Interviewer: The target is peptide deformylase: MSIQKVIRMGHPLLRQTAQTLTKEEILAESTQKLVQDMLDTMEEEQGIGIAAPQIGVSKQVALIGIPEESARYPQTESSPLIVVINPVITVLDETQQGFWEGCLSVPGLRGFVQRPRKVQIDYLDLNAQAQTIIAEDFLATVFQHELDHLFGKLYVDRITDLSKLSYMEEFVQFWAENPEAYKND

The starting nanobody, numbered sequentially like the target, is: EVQLVESGGGLVQPGGSLRLSCAASGFTFSDSIMSWVRQAPGKGLEWIGRIYGLGFTRYNPSLKSLVTISRDNSKNTLYLQMNSLRAEDTATYYCAKEEVLGNNDFKRKLEPKYWGQGTTVTVSS

Structure prediction before any mutation:
Amino acid sequence: MSIQKVIRMGHPLLRQTAQTLTKEEILAESTQKLVQDMLDTMEEEQGIGIAAPQIGVSKQVALIGIPEESARYPQTESSPLIVVINPVITVLDETQQGFWEGCLSVPGLRGFVQRPRKVQIDYLDLNAQAQTIIAEDFLATVFQHELDHLFGKLYVDRITDLSKLSYMEEFVQFWAENPEAYKND
Amino acid sequence: EVQLVESGGGLVQPGGSLRLSCAASGFTFSDSIMSWVRQAPGKGLEWIGRIYGLGFTRYNPSLKSLVTISRDNSKNTLYLQMNSLRAEDTATYYCAKEEVLGNNDFKRKLEPKYWGQGTTVTVSS
């Protein structure tokens, strides 16, 4: 078990553009170890994504995984665990959508962030093979959130209405079930 | 319909090894998060570990040196390798499919949701 310390907003590494990986680096055992460390850390923190910079490693590696939810919600919101290396995001639909985002590097807070609703992600997998995913809706937001870390961005940078930045307890009590909290203005 | 069927249990001597299998059907196995759980006689459930579709694992720290979880996605089969078995490892071993219980958009907890019938392992001289 190799749970790593999650670095928090204010740490300079979170504001750097992470280094791309060569094919040799992707295939190296050290990358397998990095991904395992990221996964252990993501699970300990009960996250659905993590980027290597968040554990102090300035490399373009991210994990995204939205587990299946028992019968309560549509399966279309789930995603298997995906390892994303050296990604390029292309916006396919600029229409804005909003979600209350949270981040392991910004503990105890939630903020309403608007992002494009549909994106294409071109990336390399752990075999250094080119892959493409088209993500929509919540999954699109998750990819954009996690990949921002690789380029020195945090979700708080993208909040346009700071009255919609909240501590977690207040978010749960006053905003989570309020339909007006999710409107795009 | 999710179906999980464990096999490979039986009697084994202390210090021995055993490999359990779990045949899965009714869902896309290669995308799934699978786990093993055991229950010793008269005891509560003890989570052993989980494995993702890509083969990455997490283990109960107290069992990490004893067990290895693996999967063969081409055969829709989950495995549990156990080594250096002791009498206290006598238990019924269950295969499970893990899912999220409840939804918190950016924070989710995995738990076993669908279970097999279990296979019994007895460690005895």
């Amino acid at each position: 078990m190799s749970i790593q310390k999650v670095i928090r907003m204010g740490h300079p590494l979170l504001r750097q553009t992470a280094q791309t990986l060569t094919k040799e680096e992707i295939l190296a055992e050290s990358t397998q170890k990095l991904v395992q460390d990221m996964l252990d850390t993501m699970e300990e923190e009960q996250g659905i994504g993590i980027a290597a910079p968040q554990i102090g490693v300035s490399k373009q590696v991210a994990l995204i995984g939205i587990p299946e939810e028992s019968a309560r919600y549509p399966q279309t919101e789930s995603s298997p665990l995906i390892v994303v290396i050296n990604p390029v995001i292309t916006v396919l639909d600029e229409t804005q959508q909003g979600f209350w985002e949270g981040c392991l590097s910004v503990p105890g807070l939630r903020g309403f962030v608007q992002r494009p609703r549909k994106v294409q992600i071109d990336y390399l997998d752990l075999n250094a093979q080119a892959q493409t995913i088209i993500a929509e809706d919540f999954l699109a937001t998750v990819f954009q959130h996690e990949l921002d870390h690789l380029f020195g961005k945090l979700y708080v940078d993208r909040i346009t209405d700071l009255s919609k930045l909240s501590y977690m307890e207040e978010f749960v009590q006053f905003w989570a079930e309020n339909p007006e909290a999710y409107k795009n203005d | 319909e999710v179906q999980l069927v464990e096999s490979g249990g039986g009697l084994v001597q202390p210090g021995g090894s055993l490999r359990l299998s779990c045949a899965a059907s009714g869902f896309t196995f290669s995308d799934s998060i699978m786990s093993w759980v055991r229950q010793a006689p008269g005891k509560g459930l003890e989570w052993i570990g989980r494995i993702y579709g890509l083969g990455f694992t997490r283990y109960n720290p107290s069992l990490k040196s004893l067990v290895t979880i693996s999967r063969d996605n081409s055969k829709n089969t989950l495995y549990l390798q156990m080594n250096s078995l002791r009498a206290e490892d006598t238990a019924t071993y269950y295969c499970a499919k893990e899912e999220v219980l409840g939804n918190n958009d950016f924070k989710r907890k995995l738990e076993p949701k669908y279970w097999g019938q279990g296979t019994t392992v007895t460690v005895s001289s």

Designer: All structures and binding effects here are computed, not measured.

Interviewer: Could F106→Y give the binder a tighter hold on the target?

Designer: No, a looser hold is predicted. F106, in the binder's CDR3 loop, nestles against target I48, E101, G102, F138, V142 and H145. The added hydroxyl may suit this partly nonpolar pocket poorly, though the variant cannot be placed reliably.

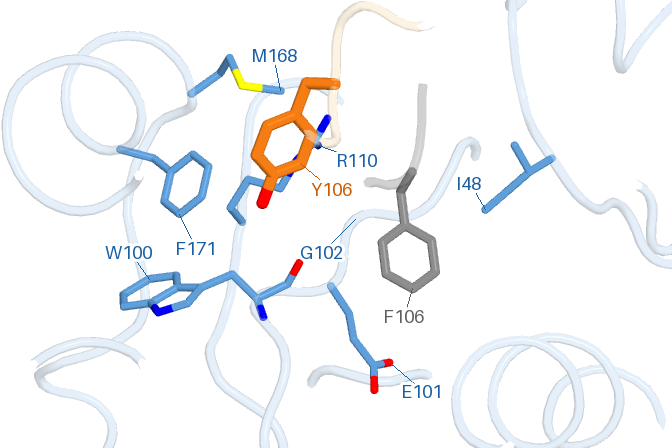
F106→Y near target I48, E101 and G102, with the old side chain gray, the new one orange and target residues blue. Only one of the repeated predictions is pictured each time, with dashes for its possible hydrogen bonds; the text counts only contacts that most of the models share.

Interviewer: Does pairing binder substitutions G102→E and F106→Y leave binding intact?

Designer: No, it impairs predicted binding. Binder G102 only grazes target E69 and R72, and the new contacts are uncertain. Since F106→Y loses alone, the glutamate's effect is unclear.

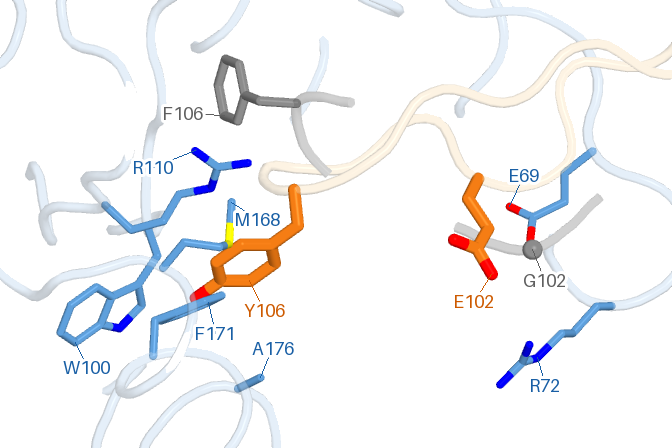
G102→E and F106→Y with target E69, R72, W100 and R110.

Interviewer: Can R50→H with Y52→F be regarded as beneficial for engaging the target?

Designer: No, it is modelled as detrimental. In CDR2, R50 forms a salt bridge with target E43, and Y52 hydrogen-bonds to it. No dependable pose emerges, but losing the charge and the hydroxyl plausibly weakens that grip.

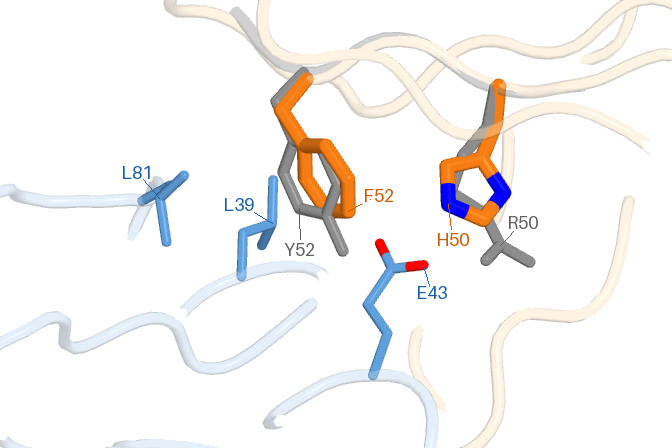
R50→H and Y52→F beside target L39, E43 and L81.

Interviewer: Could R58→K tighten the hold?

Designer: No, it is expected to loosen. R58 in CDR2 makes salt bridges with target D40 and E43 and hydrogen-bonds to D40's backbone. Lysine's placement is unresolved; it keeps the charge but probably cannot span these partners as arginine's broad tip does.

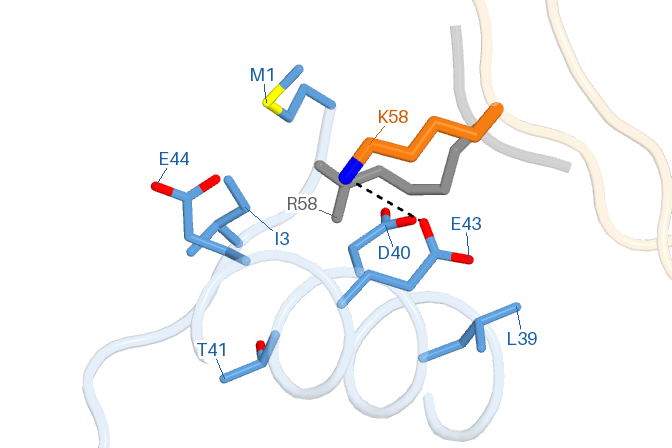
R58→K near target D40, E43 and E44.

Interviewer: Does binding survive F106→L with L110→G intact?

Designer: No, computed binding suffers. The pair removes the aromatic ring beside target F138 and the CDR3 side chain resting on target P67. Either loss could matter, and there is no trustworthy structure to distinguish them.

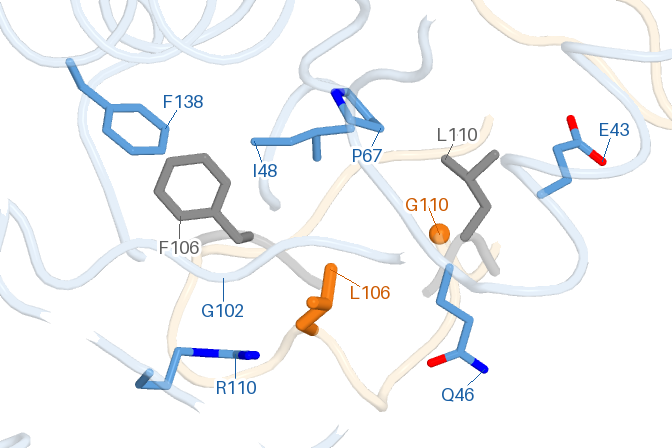
F106→L and L110→G with target I48, P67 and F138.

Interviewer: Is Y52→L beneficial for engagement?

Designer: No, it is predicted to be detrimental. Tyrosine lies against target L39 and L81 while hydrogen-bonding to target E43. Leucine's contacts are undetermined, but hydrophobicity alone seems insufficient here.

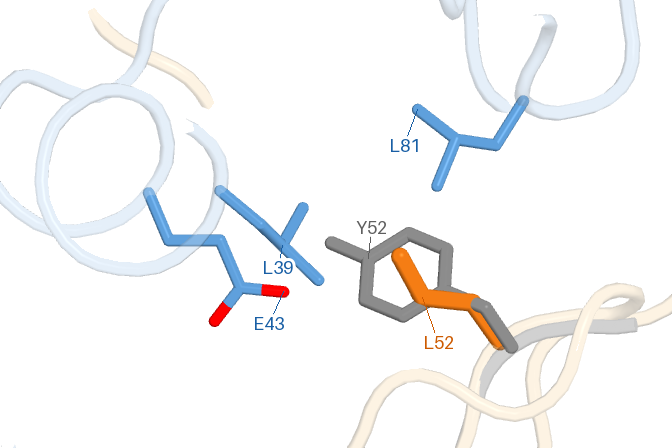
Y52→L among target L39, E43 and L81.

Interviewer: Could R108→P give a firmer grip?

Designer: No, the modelled grip is weaker. R108 in CDR3 touches target I48 and shares a backbone hydrogen bond with target Q46. Proline lacks an amide hydrogen and restricts the backbone, which may disrupt that arrangement, although the resulting pose is uncertain.

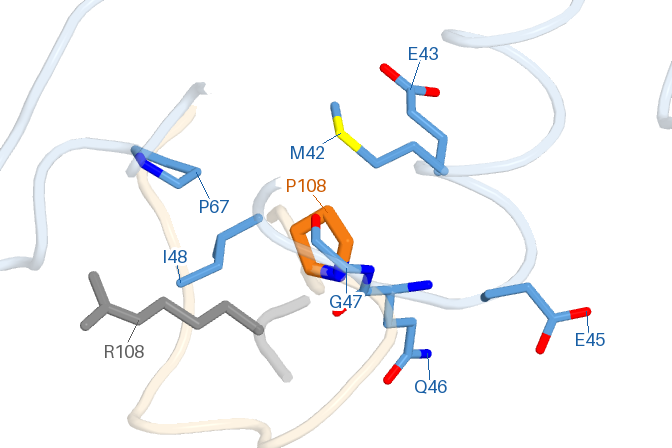
R108→P near target Q46, G47 and I48.

Interviewer: Do D105→Y and F106→D leave binding intact?

Designer: No, they are expected to impair it. Both original residues contact target F138, and the variant has no convincing fit. Burying aspartate in the phenylalanine's pocket is probably costly, but the tyrosine may contribute.

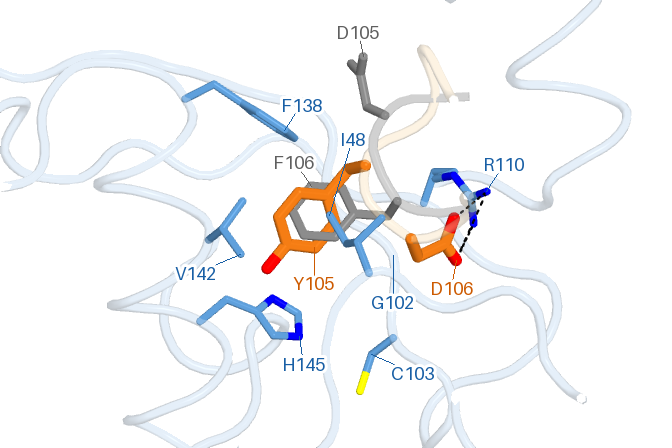
D105→Y and F106→D with target I48, F138, V142 and H145.

Interviewer: Can R58→Y with V100→K be considered beneficial?

Designer: No, the prediction is unfavorable. Tyrosine cannot retain the salt bridges to target D40 and E43, while lysine puts charge where CDR3's V100 meets target P67. Either could hurt; the new contacts remain unknown.

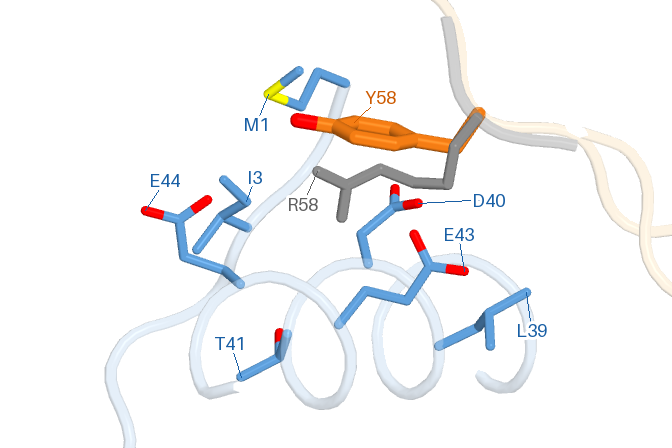
R58→Y near target D40, E43 and E44.

Interviewer: Could V100→R alone tighten the hold?

Designer: No, the computed hold is looser. V100 leans on target P67 and makes backbone hydrogen bonds with target E68 and S70. A long, charged side chain may fit badly there, though no reliable pose confirms this.

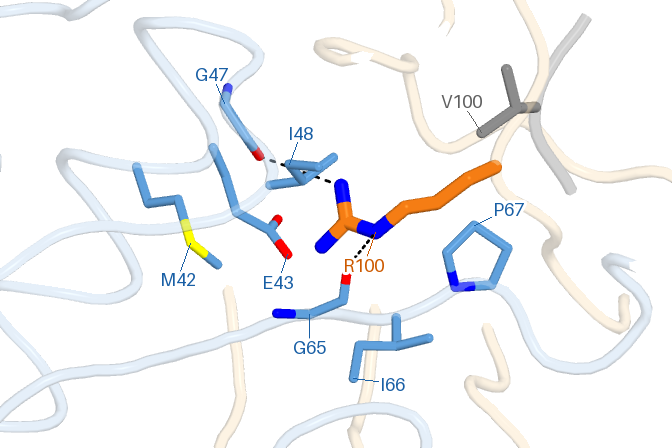
V100→R beside target G65, I66 and P67.

Interviewer: Do N103→D and D105→N preserve binding?

Designer: No, predicted binding weakens. N103 in CDR3 hydrogen-bonds to target E69, which might repel an aspartate. With the variant's position unsettled, that cannot be separated from changing binder D105 beside target F138.

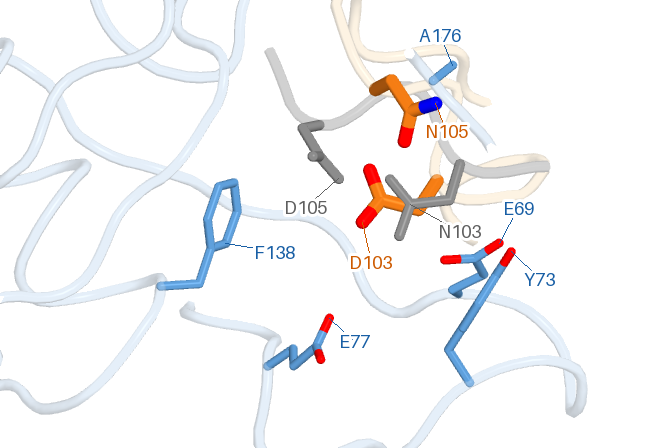
N103→D and D105→N with target E69, Y73 and F138.

Interviewer: Does K109→E benefit engagement?

Designer: No, it is computed to be harmful. K109 in CDR3 rests against target Q46. The new contacts are unclear, but reversing the charge near an acidic stretch of the target may cause repulsion.

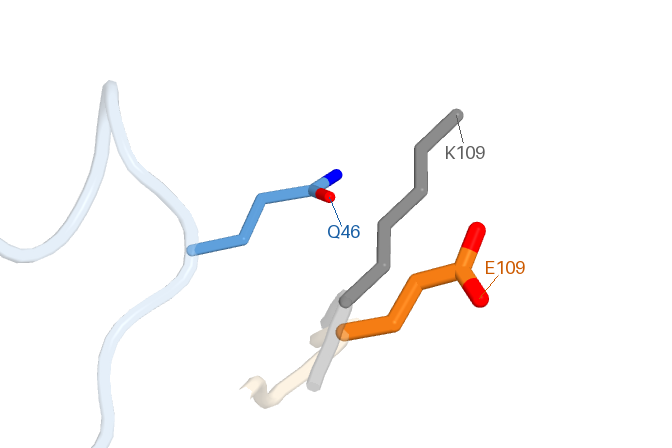
K109→E beside target Q46.

Interviewer: Could D105→Q give a tighter hold?

Designer: Yes, a tighter hold is predicted, and this variant replaces the starting design as the running best. Aspartate touches target F138, whereas glutamine has no consistent partner, and binder F106 loses contact with target G102 and H145. The contacts do not explain the gain, though shedding negative charge might help.

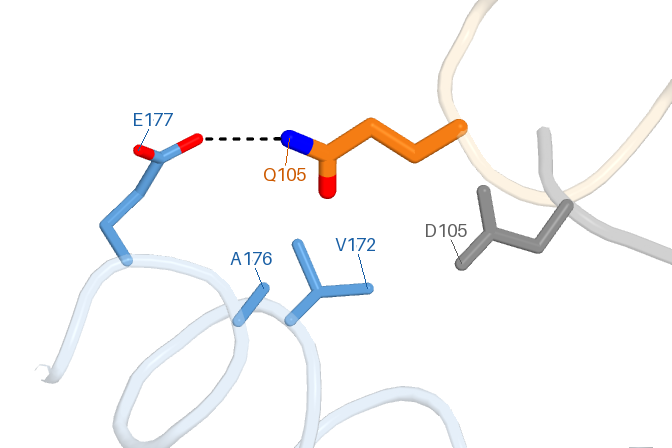
D105→Q with target V172, A176 and E177.

Interviewer: From there, do L54→Y and Q105→E leave binding intact?

Designer: No, they severely impair modelled binding, leaving no credible pose. L54 in CDR2 only brushes target L81 and V83, yet tyrosine might crowd them. Glutamate also restores negative charge at binder position 105. Either could be responsible.

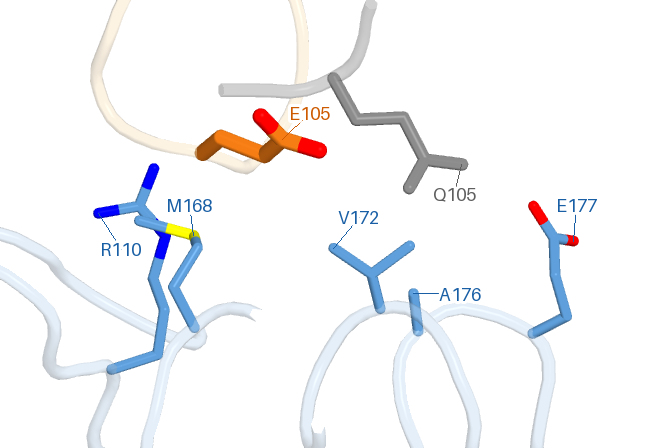
Q105→E near target R110, M168, V172 and E177.

Interviewer: Can F56→L with R108→S be regarded as beneficial?

Designer: No, it is predicted to be strongly detrimental. F56 in CDR2 covers target V35, Q36, L39 and L126, while binder R108 meets target I48. Smaller side chains probably sacrifice packing, although the variant cannot be positioned with confidence.

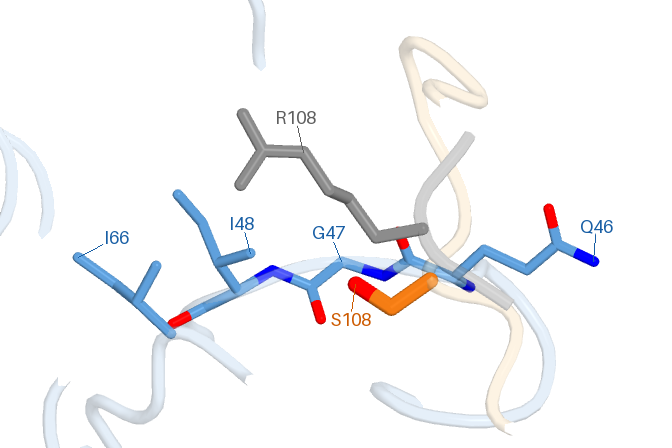
R108→S near target Q46, G47, I48 and I66.

Interviewer: Could G102→L with R108→M strengthen the binder's hold?

Designer: Yes, the expected hold is tighter, and both join Q105 in the running best. Where glycine has no stable contact, leucine reaches target I48, P67 and F138. Methionine keeps the contact with target I48 and regains the starting design's backbone hydrogen bond with target Q46.

Elsewhere, binder F56 reaches target Q32, binder N104 hydrogen-bonds to target E177, and the backbone of binder Q105 bonds to target R110. Covering a nonpolar patch plausibly helps, but neither substitution can take sole credit.

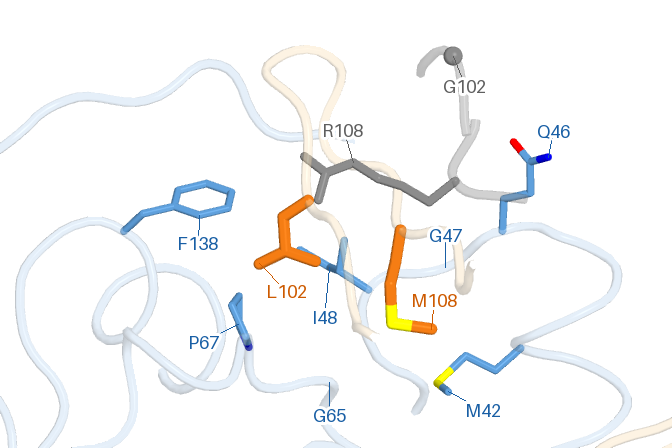
G102→L and R108→M with target Q46, I48, P67 and F138.

Interviewer: Do F56→L and K109→R keep binding intact?

Designer: No, computed binding declines. Leucine retains target V35 and L39 but loses Q32, Q36 and L126. Arginine just skims target Q46, where lysine by now has no steady contact. Binder V100 gains a backbone hydrogen bond with target E68, but binder N104 loses target E177, and binder F106 loses target I48 and E101. Reduced packing is a likely cause, though neither substitution is isolated.

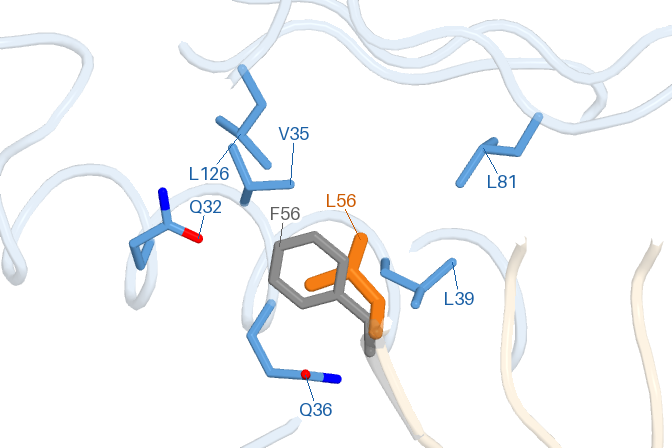
F56→L among target Q32, V35, Q36, L39 and L126.

Interviewer: Can D31→S with V100→I be counted as beneficial?

Designer: Yes, the pair is predicted to be beneficial, and both are kept. In CDR1, position 31 touches target S79 before and after. Isoleucine extends valine's contact with target P67 to target G65, I66 and P80. Its extra carbon may fill space better, although losing aspartate's charge could also contribute.

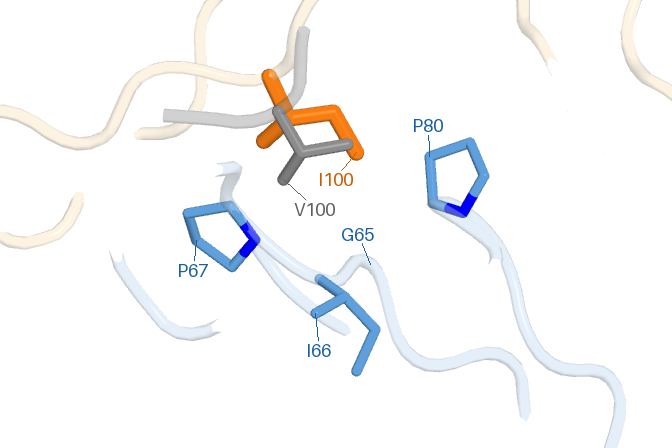
V100→I against target G65, I66, P67 and P80.

Interviewer: Which design is best overall?

Designer: The one carrying D31→S, V100→I, G102→L, D105→Q and R108→M. It is predicted to bind far better than the start, with moderate confidence in its interface: EVQLVESGGGLVQPGGSLRLSCAASGFTFSSSIMSWVRQAPGKGLEWIGRIYGLGFTRYNPSLKSLVTISRDNSKNTLYLQMNSLRAEDTATYYCAKEEILLNNQFKMKLEPKYWGQGTTVTVSS

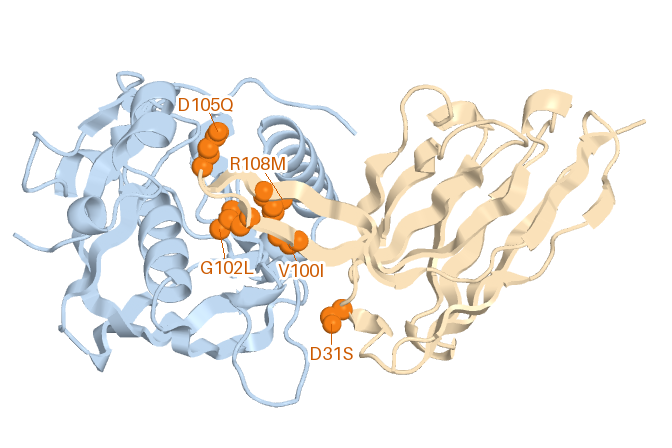
The final complex, with the target pale blue, the binder pale orange and substituted side chains as orange spheres.

Interviewer: What does this target want from a binder?

Designer: In CDR2, the predictions favor arginines at 50 and 58 facing the target's acidic D40 and E43 patch, tyrosine at 52 to hydrogen-bond with target E43, and phenylalanine at 56 across the target helix from Q32 to L39.

In CDR3, they favor nonpolar side chains around target I48, P67 and F138: isoleucine at 100, leucine at 102, phenylalanine at 106 and methionine at 108, whose backbone pairs with target Q46. Neutral glutamine is preferred to aspartate at 105.

They disfavor leucine at binder position 52, arginine at 100, proline at 108 and glutamate at 109, and even the conservative R58→K and F106→Y. The preferences at 50, 56 and 102, and for I100 and M108, are less certain because they rest on paired substitutions.